# Editing a nanobody against a Pseudoalteromonas HPt domain

The target was an HPt domain-containing protein from Pseudoalteromonas.

Target sequence: MNTQPDELKTLNRSTIIDLVGDEPDKIKKFHSEFLAQAASVLKTIVKSFNINDFGELKSQAHFLKTSARAVGAERSAYFLETIEHYSLAKNKAAIKQVIIKLNSEFIAIKKELTNGE

Starting nanobody, numbered sequentially along its chain: QVQLVESGGGLVQAGGSLRLSCAASGSTSGILVMGWYRQAPGKQRELVAAIFTNGLILYGDFVKGRFTISRGNAKNTVYLQMNSLSVEDTAVYYCAAQVYDPSGRVKMYWGQGTQVTVSS

Predicted complex (target, then binder):
């Protein structure tokens, strides 16, 4: 991969504006629903990681990646795609490192939404 | 490129129902979201309903349970079932698709629109 994760945006605002319009209330609703889904999926990813269910890991990462791309969470989508690749390779150590980075990225998204009040 | 073709609009009495259809063709593998937007005269275009390829669904607040978006079989077709229509629902309804391409760009594609007119 030529793209570096530090070159990707935590949230690309033009993406969500194109989807729901430049309406703060609708943007807040969309982002809140994404973060709730992200929290639920992360719990399932960690559970699947702990029991070596690489199929479920891949499936959950793929599921959330679609939503991340749609809302403009570019770095989140990159880490989720990386989890998919390492799940196929059953590389548990690499998956653990990326889960840590993914969790940090969700915290960064939450921070951006709180600061944009 | 993605092409979108809407159908199902028309004239309907208040309290009535309509079903809109949209078929996507072309480079459809990158579709993230398909949905319906509407624009009434003098107003901005607004989201009516969106369905994500992962199954998540969003509705505009004004829908209040009256409309249902659904996806057809493997033809990249979406439907909008519109019930309990009122005069305020009169607008041009547009199908749209949000598409992710391999370069990492996300872009919106739009249909030509179909007129929905609700008479009292």
């Amino acid at each position: 991969m030529n793209t570096q994760p530090d070159e990707l945006k935590t949230l690309n605002r033009s993406t969500i504006i194109d989807l729901v319009g430049d309406e703060p209330d609708k943007i807040k609703k969309f982002h809140s629903e994404f973060l709730a889904q992200a929290a639920s999926v992360l719990k399932t990813i960690v559970k699947s990681f702990n029991i070596n269910d690489f199929g479920e890991l891949k499936s959950q990462a793929h599921f959330l990646k679609t939503s991340a791309r749609a809302v403009g969470a570019e770095r989140s989508a990159y880490f989720l795609e990386t989890i998919e690749h390492y799940s196929l390779a059953k590389n548990k150590a690499a998956i653990k490192q990326v889960i840590i980075k993914l969790n940090s990225e969700f915290i960064a998204i939450k921070k951006e939404l709180t600061n944009g009040e | 490129q993605v092409q979108l073709v809407e159908s199902g609009g028309g004239l309907v009495q208040a309290g009535g129902s309509l079903r809109l259809s949209c078929a996507a063709s072309g480079s459809t593998s990158g579709i993230l979201v398909m949905g319906w937007y509407r624009q009434a005269p003098g107003k901005q275009r607004e989201l009516v309903a969106a369905i994500f390829t992962n199954g998540l669904i969003l509705y505009g607040d004004f829908v209040k349970g009256r409309f249902t978006i659904s996806r057809g079989n493997a033809k990249n077709t979406v439907y909008l079932q519109m019930n309990s229509l009122s005069v305020e629902d009169t607008a041009v309804y547009y199908c749209a698709a949000q598409v992710y391409d391999p370069s990492g760009r996300v872009k919106m594609y739009w249909g030509q629109g179909t007129q929905v007119t609700v008479s009292s």

All structures and outcomes were computed predictions, and nothing was measured in a laboratory.

## Step 1

The binder received methionine in place of Leu58, a CDR2 residue against the target's Phe30, and phenylalanine in place of Tyr100, a CDR3 residue that lay on the target's Arg69 and hydrogen-bonded to it. The pair was predicted to be advantageous, and the variant became the parent sequence for further edits.

Both new residues kept their packing partners, although the hydrogen bond disappeared and binder Leu32 parted from target Ala70. The tyrosine hydroxyl seemed dispensable, but neither edit could be credited alone.

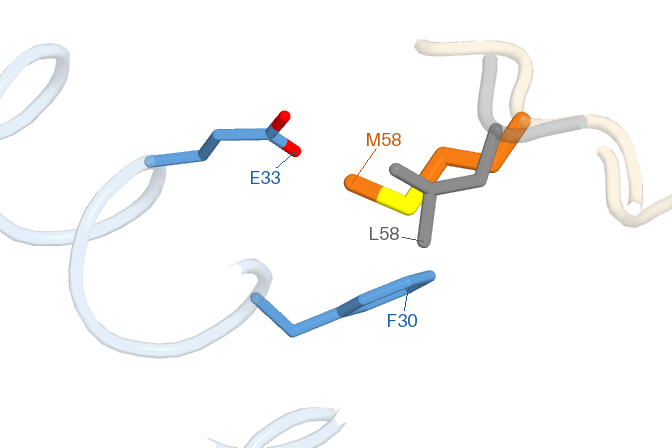
Methionine (new, orange) in place of Leu58 (old, gray), with target Phe30 and Glu33 in blue. These views use one predicted model apiece and draw its polar contacts as dashes; only those that persist from model to model count as bonds in the text.

## Step 2

Aspartate in place of Leu32, in CDR1, accompanied tyrosine in place of Phe100. Both outgoing residues had touched the target's Arg69. Together the edits were predicted to be severely damaging.

No reliable complex emerged. Since tyrosine had served in the starting design, suspicion fell on aspartate, whose charge is costly to shield from water even near an arginine.

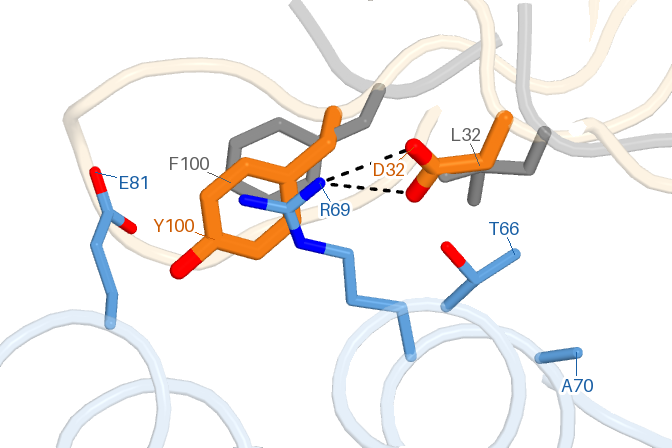
Aspartate in place of Leu32 and tyrosine in place of Phe100, with target Thr66, Arg69 and Ala70.

## Step 3

CDR3 took methionine in place of Gln98, aspartate in place of Phe100 and tyrosine in place of Met108. The original residues met target Ala70, Arg69 and Asp18 respectively, with Gln98 hydrogen-bonding to the alanine's backbone. The combination was predicted to be highly damaging.

The binder's placement became uncertain. Methionine cannot reproduce an amide's hydrogen bonding, nor aspartate a ring's surface, but any of the three edits might have been responsible.

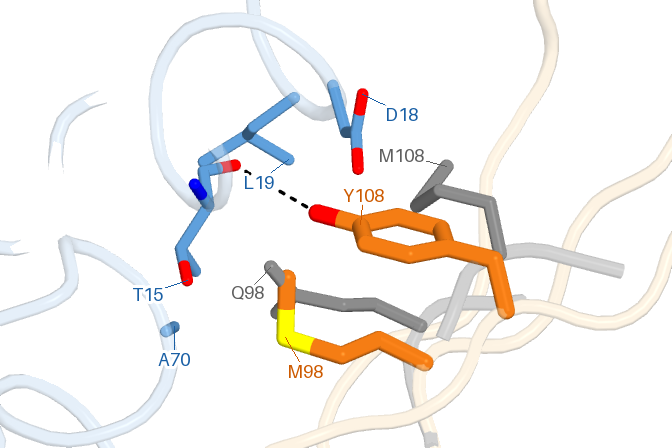
Methionine in place of Gln98 and tyrosine in place of Met108, with target Asp18, Leu19 and Ala70.

## Step 4

Threonine went in place of Asn54 in CDR2. The asparagine had rested on target Phe63 and Thr66, hydrogen-bonding to Ser67 and the Phe63 backbone. Predicted to be advantageous, the edit entered the parent sequence.

Thr54 stayed against target Phe63 and hydrogen-bonded to Gln37 and Ser67. Binder Thr53 gained a hydrogen bond to target Thr66, while binder Leu32 and Phe52 reached target Ala70 and Val71 respectively. The compact side chain probably let the loop settle closer.

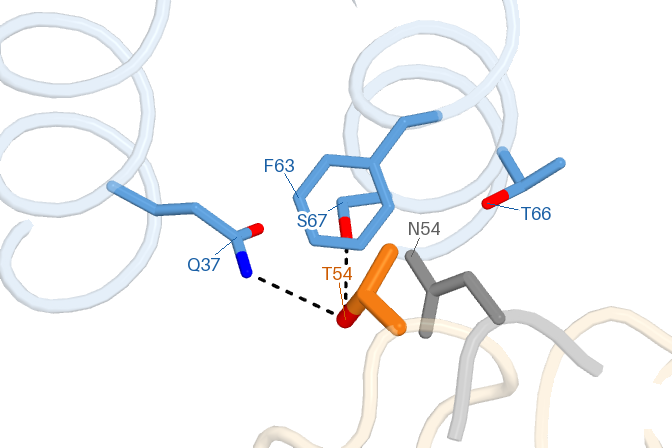
Threonine in place of Asn54, with target Gln37, Phe63, Thr66 and Ser67.

## Step 5

Tyrosine in place of Val33 enlarged a CDR1 residue that touched the target's Leu19. The effect was predicted to be severely damaging.

The complex could not be modelled with confidence. Possibly the surrounding side chains of this parent sequence left too little room for the ring.

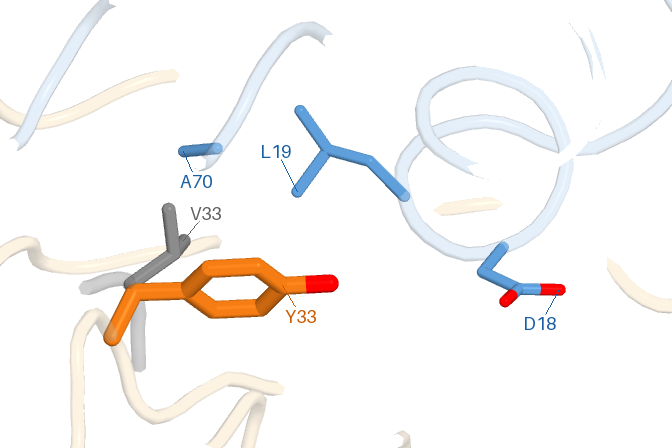
Tyrosine in place of Val33, with target Asp18, Leu19 and Ala70.

## Step 6

Glutamine was put in place of Thr54, which contacted target Phe63 and hydrogen-bonded to Gln37 and Ser67. This edit was predicted to be damaging.

Gln54 kept only the Phe63 contact, and binder Thr53 lost its bond to target Thr66. The longer side chain probably carried its polar group beyond the partners that threonine had reached.

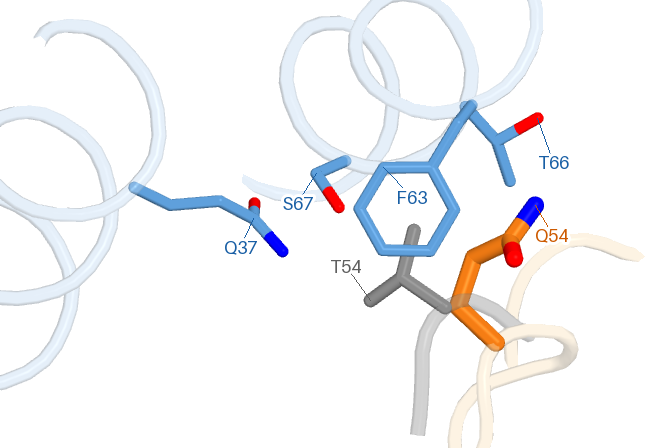
Glutamine in place of Thr54, with target Gln37, Phe63, Thr66 and Ser67.

## Step 7

This step combined histidine in place of Thr54, aspartate in place of Phe100 and threonine in place of Val106. On the target, the first position had engaged Gln37, Phe63 and Ser67, the second Arg69, and the third, also in CDR3, Thr15. The set was predicted to be strongly damaging.

His54 retained target Phe63 and Ser67 but not Gln37, Thr106 only grazed the target, and binder Thr53 lost its hydrogen bond. Target Arg69 gained a salt bridge to Asp100 and hydrogen bonds to the binder's backbone at Gly104 and Arg105. These polar contacts, which must compete with water, apparently could not repay the losses.

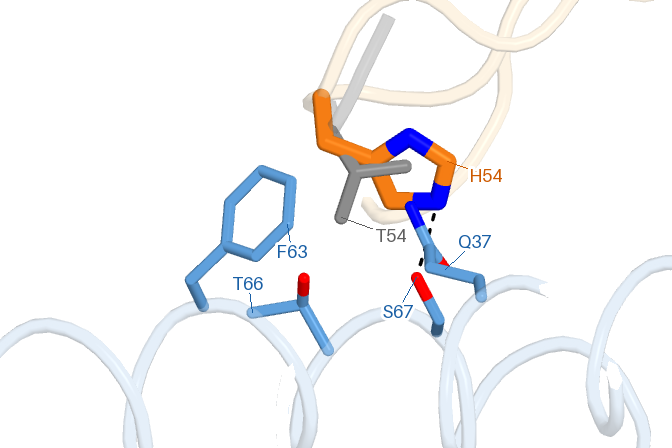
Histidine in place of Thr54, with target Gln37, Phe63, Thr66 and Ser67.

## Step 8

Arginine in place of Phe52 and glycine in place of Leu56, both in CDR2, came with threonine in place of Ser103 in CDR3. Phe52 had lain against target Phe30, Ser67, Ala70 and Val71, Leu56 had met target Glu33, and Ser103 had no lasting partner. The edits were predicted to be tolerated, with essentially no change, and were not retained.

Arg52 touched only target Phe30, and the other two made no persistent contact. Binder Asp61 gained a salt bridge to target Lys26, while binder Thr53 lost its hydrogen bond. Either the bridge compensated or the Phe52 ring contributed less than its contacts suggested.

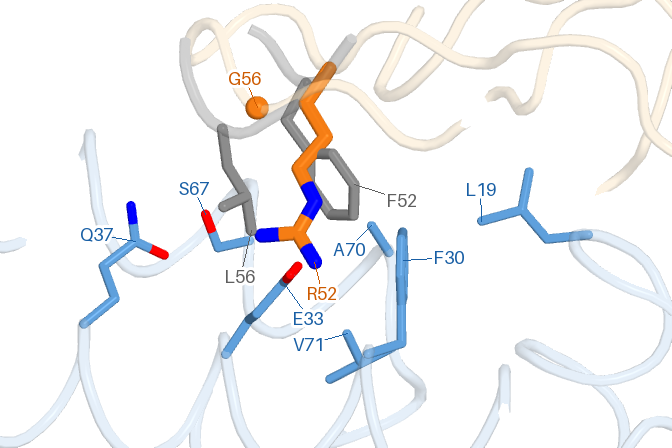
Arginine in place of Phe52 and glycine in place of Leu56, with target Phe30, Glu33, Ser67, Ala70 and Val71.

## Step 9

Leucine in place of Gln98 and glutamate in place of Phe100 altered the binder's contacts with target Leu19 and Ala70, and with Arg69, respectively. The pair was predicted to be very damaging.

No dependable arrangement was found. Leucine cannot make glutamine's hydrogen bond to the target's Ala70 backbone, and offering Arg69 an opposite charge was apparently no remedy.

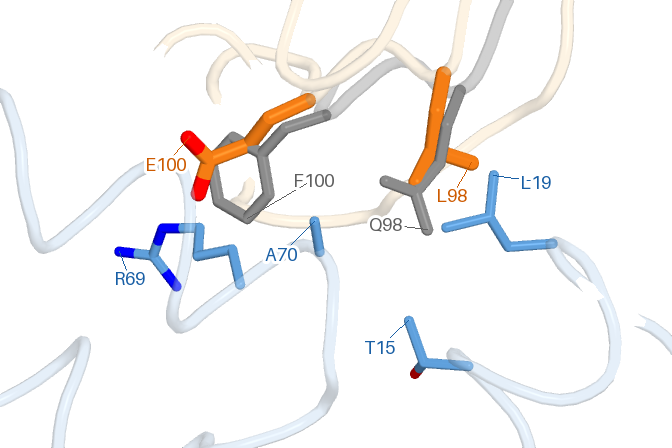
Leucine in place of Gln98 and glutamate in place of Phe100, with target Leu19, Arg69 and Ala70.

## Step 10

Proline was introduced in place of Phe52, the binder's ring against target Phe30, Ser67, Ala70 and Val71. The edit was predicted to be advantageous and was carried forward.

Pro52 had no sustained contact with the target, and the bond from binder Thr53 to target Thr66 disappeared. These changes did not explain the gain. Proline may have restrained CDR2 in a suitable shape or relieved crowding.

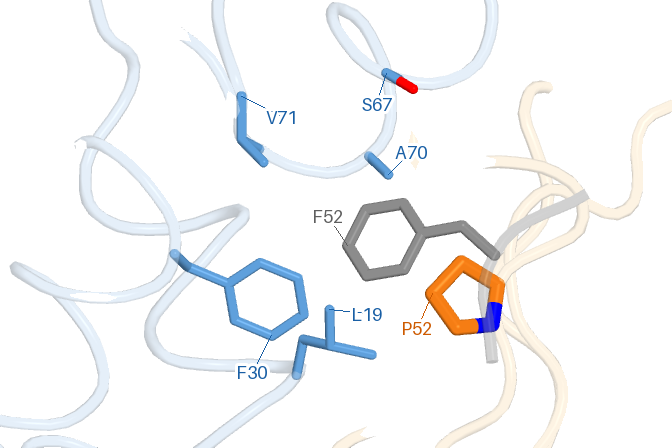
Proline in place of Phe52, with target Phe30, Ser67, Ala70 and Val71.

## Step 11

Arginine in place of Phe100 changed the residue lying on the target's Arg69. On its own, it was predicted to be severely damaging.

Arg100 still lay against Arg69, bringing two positive charges together, and repulsion was a likely cause. Binder Leu32, Gln98 and Val106 lost contact with target Thr66, Leu19 and Thr15 respectively. A new hydrogen bond from binder Thr54 to target Thr66 and a salt bridge from binder Asp61 to target Lys29 did not compensate.

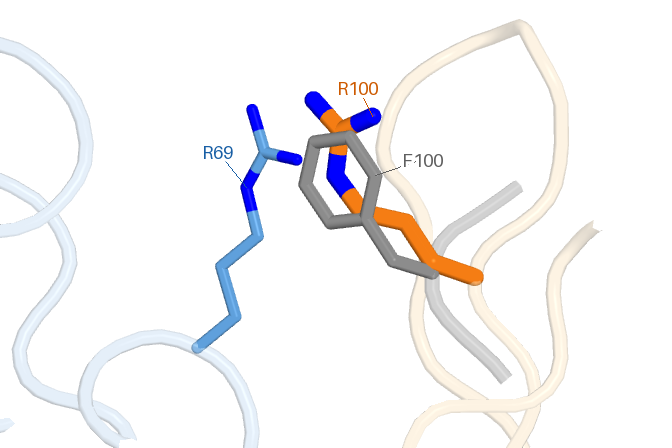
Arginine in place of Phe100, with target Arg69.

## Step 12

The edits were asparagine in place of Thr54, asparagine in place of Leu56 and tryptophan in place of Val106. Thr54 now touched target Phe63 and Thr66 and hydrogen-bonded to Ser67, while the other two met target Glu33 and Thr15 respectively. The result was predicted to be highly damaging.

Without a trustworthy model of the complex, the cause remained open. Reversing step 4, removing a nonpolar side chain and adding bulk beside target Thr15 could each have contributed.

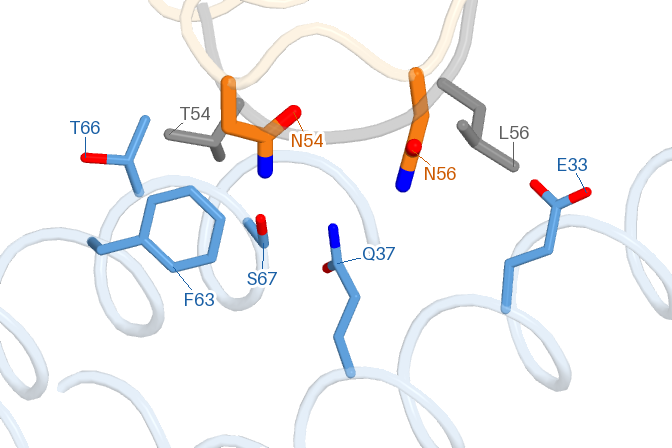
Asparagine in place of both Thr54 and Leu56, overlaid on the parent sequence's pose, with target Glu33, Phe63, Thr66 and Ser67.

## Step 13

Phenylalanine in place of Thr54 was joined by aspartate in place of Phe100 and glutamine in place of Val106. The threonine had engaged target Phe63, Thr66 and Ser67, the ring Arg69, and the valine Thr15. These edits were predicted to be strongly damaging.

Phe54 touched target Phe63 without hydrogen bonding, and Gln106 made only glancing contact. Target Arg69 formed a salt bridge with Asp100 and a hydrogen bond with the binder's Gly104 backbone. As in step 7, charge pairing seemed unable to offset what was lost.

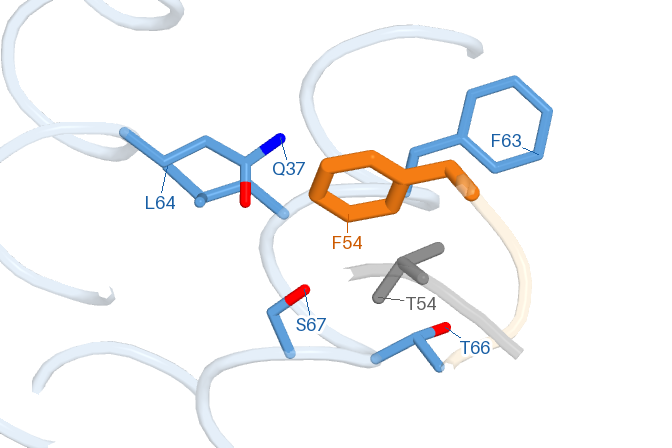
Phenylalanine in place of Thr54, with target Phe63, Thr66 and Ser67.

## Step 14

Glutamine in place of Phe100 set a neutral, polar side chain where the ring had met target Arg69. The exchange was predicted to be severely damaging.

Gln100 scarcely reached the arginine, although binder Met58 gained contact with target Leu19. Because no charge was introduced, the result suggested that the flat aromatic face itself mattered, as such rings pack favorably against arginine.

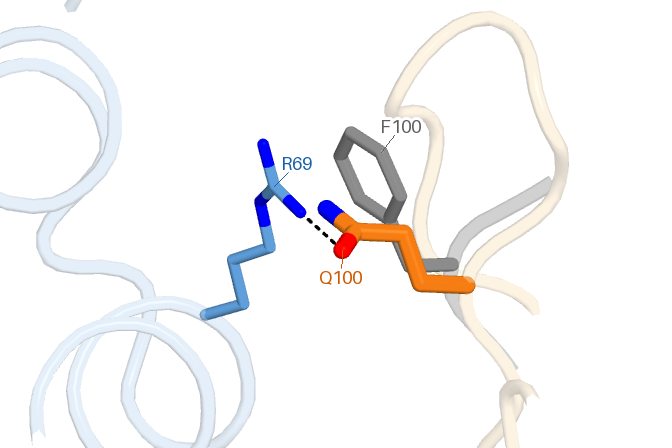
Glutamine in place of Phe100, with target Arg69.

## Step 15

The binder took tyrosine in place of Val33, glutamine in place of Thr54 and threonine in place of Asp101. Val33 had touched target Leu19, Thr54 had engaged target Phe63, Thr66 and Ser67, and Asp101 in CDR3 had no regular partner. The combination was predicted to be advantageous, and all three edits passed into the parent sequence.

Tyr33 spanned target Leu19, Phe30 and Ala70, while Gln54 kept only Phe63. Binder Leu56 reached target Phe30, and binder Asp61 formed a salt bridge with target Lys26.

Two of these edits had been damaging singly, in steps 5 and 6, when the binder still carried Phe52. That ring had also contacted target Phe30 and Ala70, so its removal plausibly made room for tyrosine. The individual contributions were not separated, however.

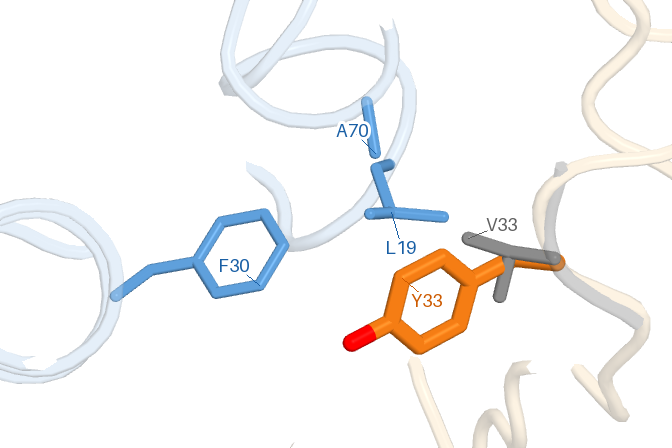
Tyrosine in place of Val33, with target Leu19, Phe30 and Ala70.

## Step 16

Tyrosine was tried in place of Leu32, which sat against target Thr66, Arg69 and Ala70. It was predicted to be very damaging.

The binder no longer had a well-defined position. A site that suited leucine may have been too tight for a rigid ring.

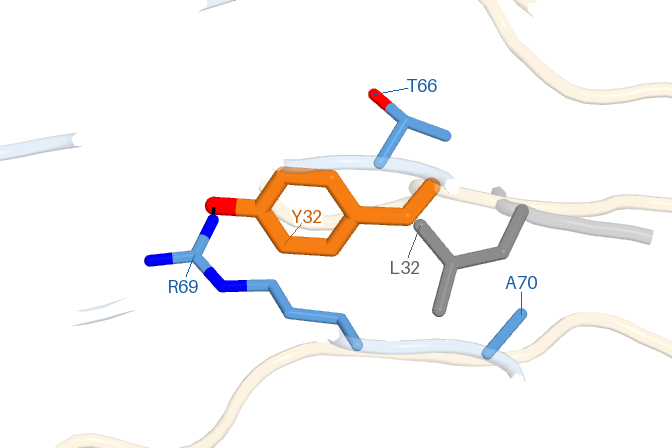
Tyrosine in place of Leu32, with target Thr66, Arg69 and Ala70.

## Step 17

Phenylalanine in place of Leu32, at the same target patch, was paired with arginine in place of Ser103, which had no stable contact. The two were predicted to be severely damaging.

No convincing complex resulted. This fitted crowding at position 32 even without a hydroxyl, although the added positive charge could also have mattered.

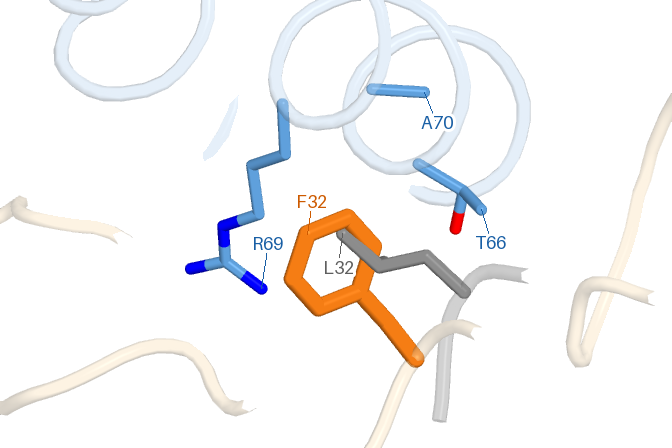
Phenylalanine in place of Leu32, with target Thr66, Arg69 and Ala70.

## Step 18

Leucine in place of Met58 restored the starting residue where methionine only brushed target Val20 and Phe30. The reversal was predicted to be tolerated, making little difference, and the parent sequence kept methionine.

Leu58 rested on target Leu19 and Phe30. Either nonpolar residue seemed adequate, hinting that the gain in step 1 owed more to Phe100, though the background had since changed.

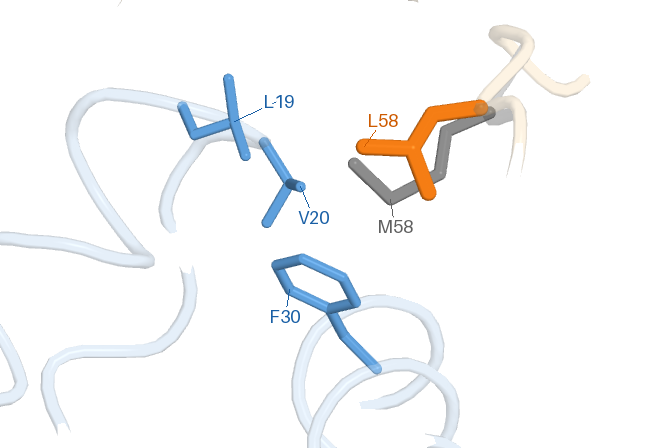
Leucine in place of Met58, with target Leu19, Val20 and Phe30.

## Step 19

Tryptophan in place of Gln98 came with histidine in place of Phe100. The glutamine had touched target Leu19 and Ala70, bonding to the latter's backbone, and the phenylalanine had covered target Arg69. This pairing was predicted to be highly damaging.

The modelled complex was too uncertain to interpret. Tryptophan's bulk, the missing amide and histidine's smaller, more polar ring were all possible causes.

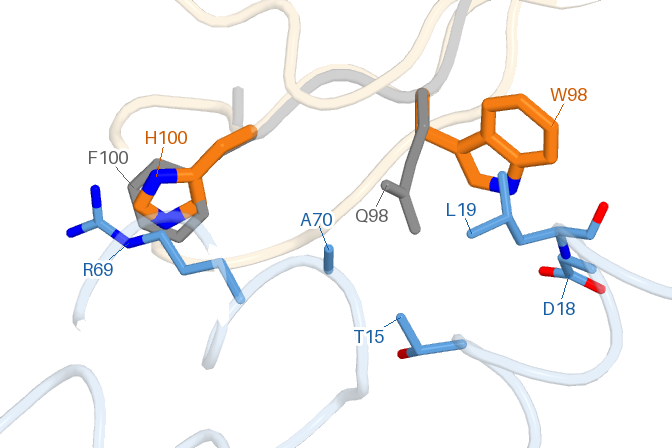
Tryptophan in place of Gln98 and histidine in place of Phe100, overlaid on the parent sequence's pose, with target Leu19, Arg69 and Ala70.

## What the target wanted from a binder

The best design arose in step 15 and differed from the start by Tyr33, Pro52, Gln54, Met58, Phe100 and Thr101. Its interface was confidently modelled and predicted to be far better than the original.

Final sequence: QVQLVESGGGLVQAGGSLRLSCAASGSTSGILYMGWYRQAPGKQRELVAAIPTQGLIMYGDFVKGRFTISRGNAKNTVYLQMNSLSVEDTAVYYCAAQVFTPSGRVKMYWGQGTQVTVSS

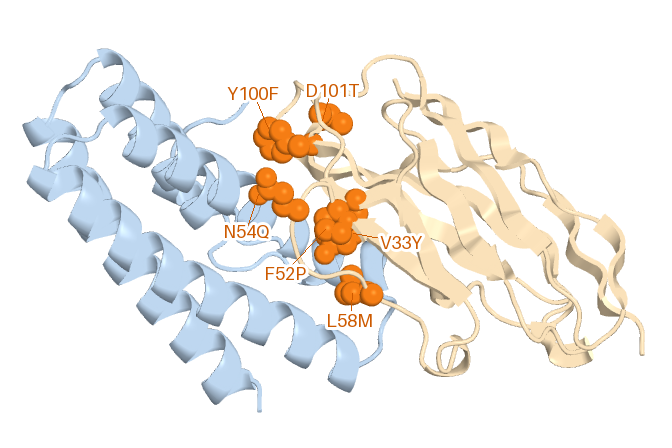
The final complex, with the target pale blue, the binder pale orange and side chains that differ from the start as orange spheres.

The predictions favored close, largely nonpolar packing on the target's helices. They preferred phenylalanine at binder position 100 against target Arg69, and a medium-sized aliphatic residue, leucine, at 32 against target Thr66, Arg69 and Ala70. Tyrosine at 33 covered target Leu19, Phe30 and Ala70, but was favored only in a design with proline at 52. Position 54 lay on target Phe63, where threonine won the single-edit comparisons and glutamine was accepted in combination. Position 58 took leucine or methionine.

Binder Gln98 and framework Tyr37 hydrogen-bonded to the target's backbone at Ala70 and Leu19 respectively. Binder Leu47, Leu56, Val106 and Met108 added packing, and Asp61 paired with target Lys26. None of these was edited alone, so their individual importance remained uncertain.

The predictions disfavored charged or polar replacements for the ring at 100, even those forming a salt bridge, along with aspartate or aromatic residues at 32 and every combination that removed Gln98. They also suggested avoiding large rings at both 33 and 52, which appeared to compete for the same target surface.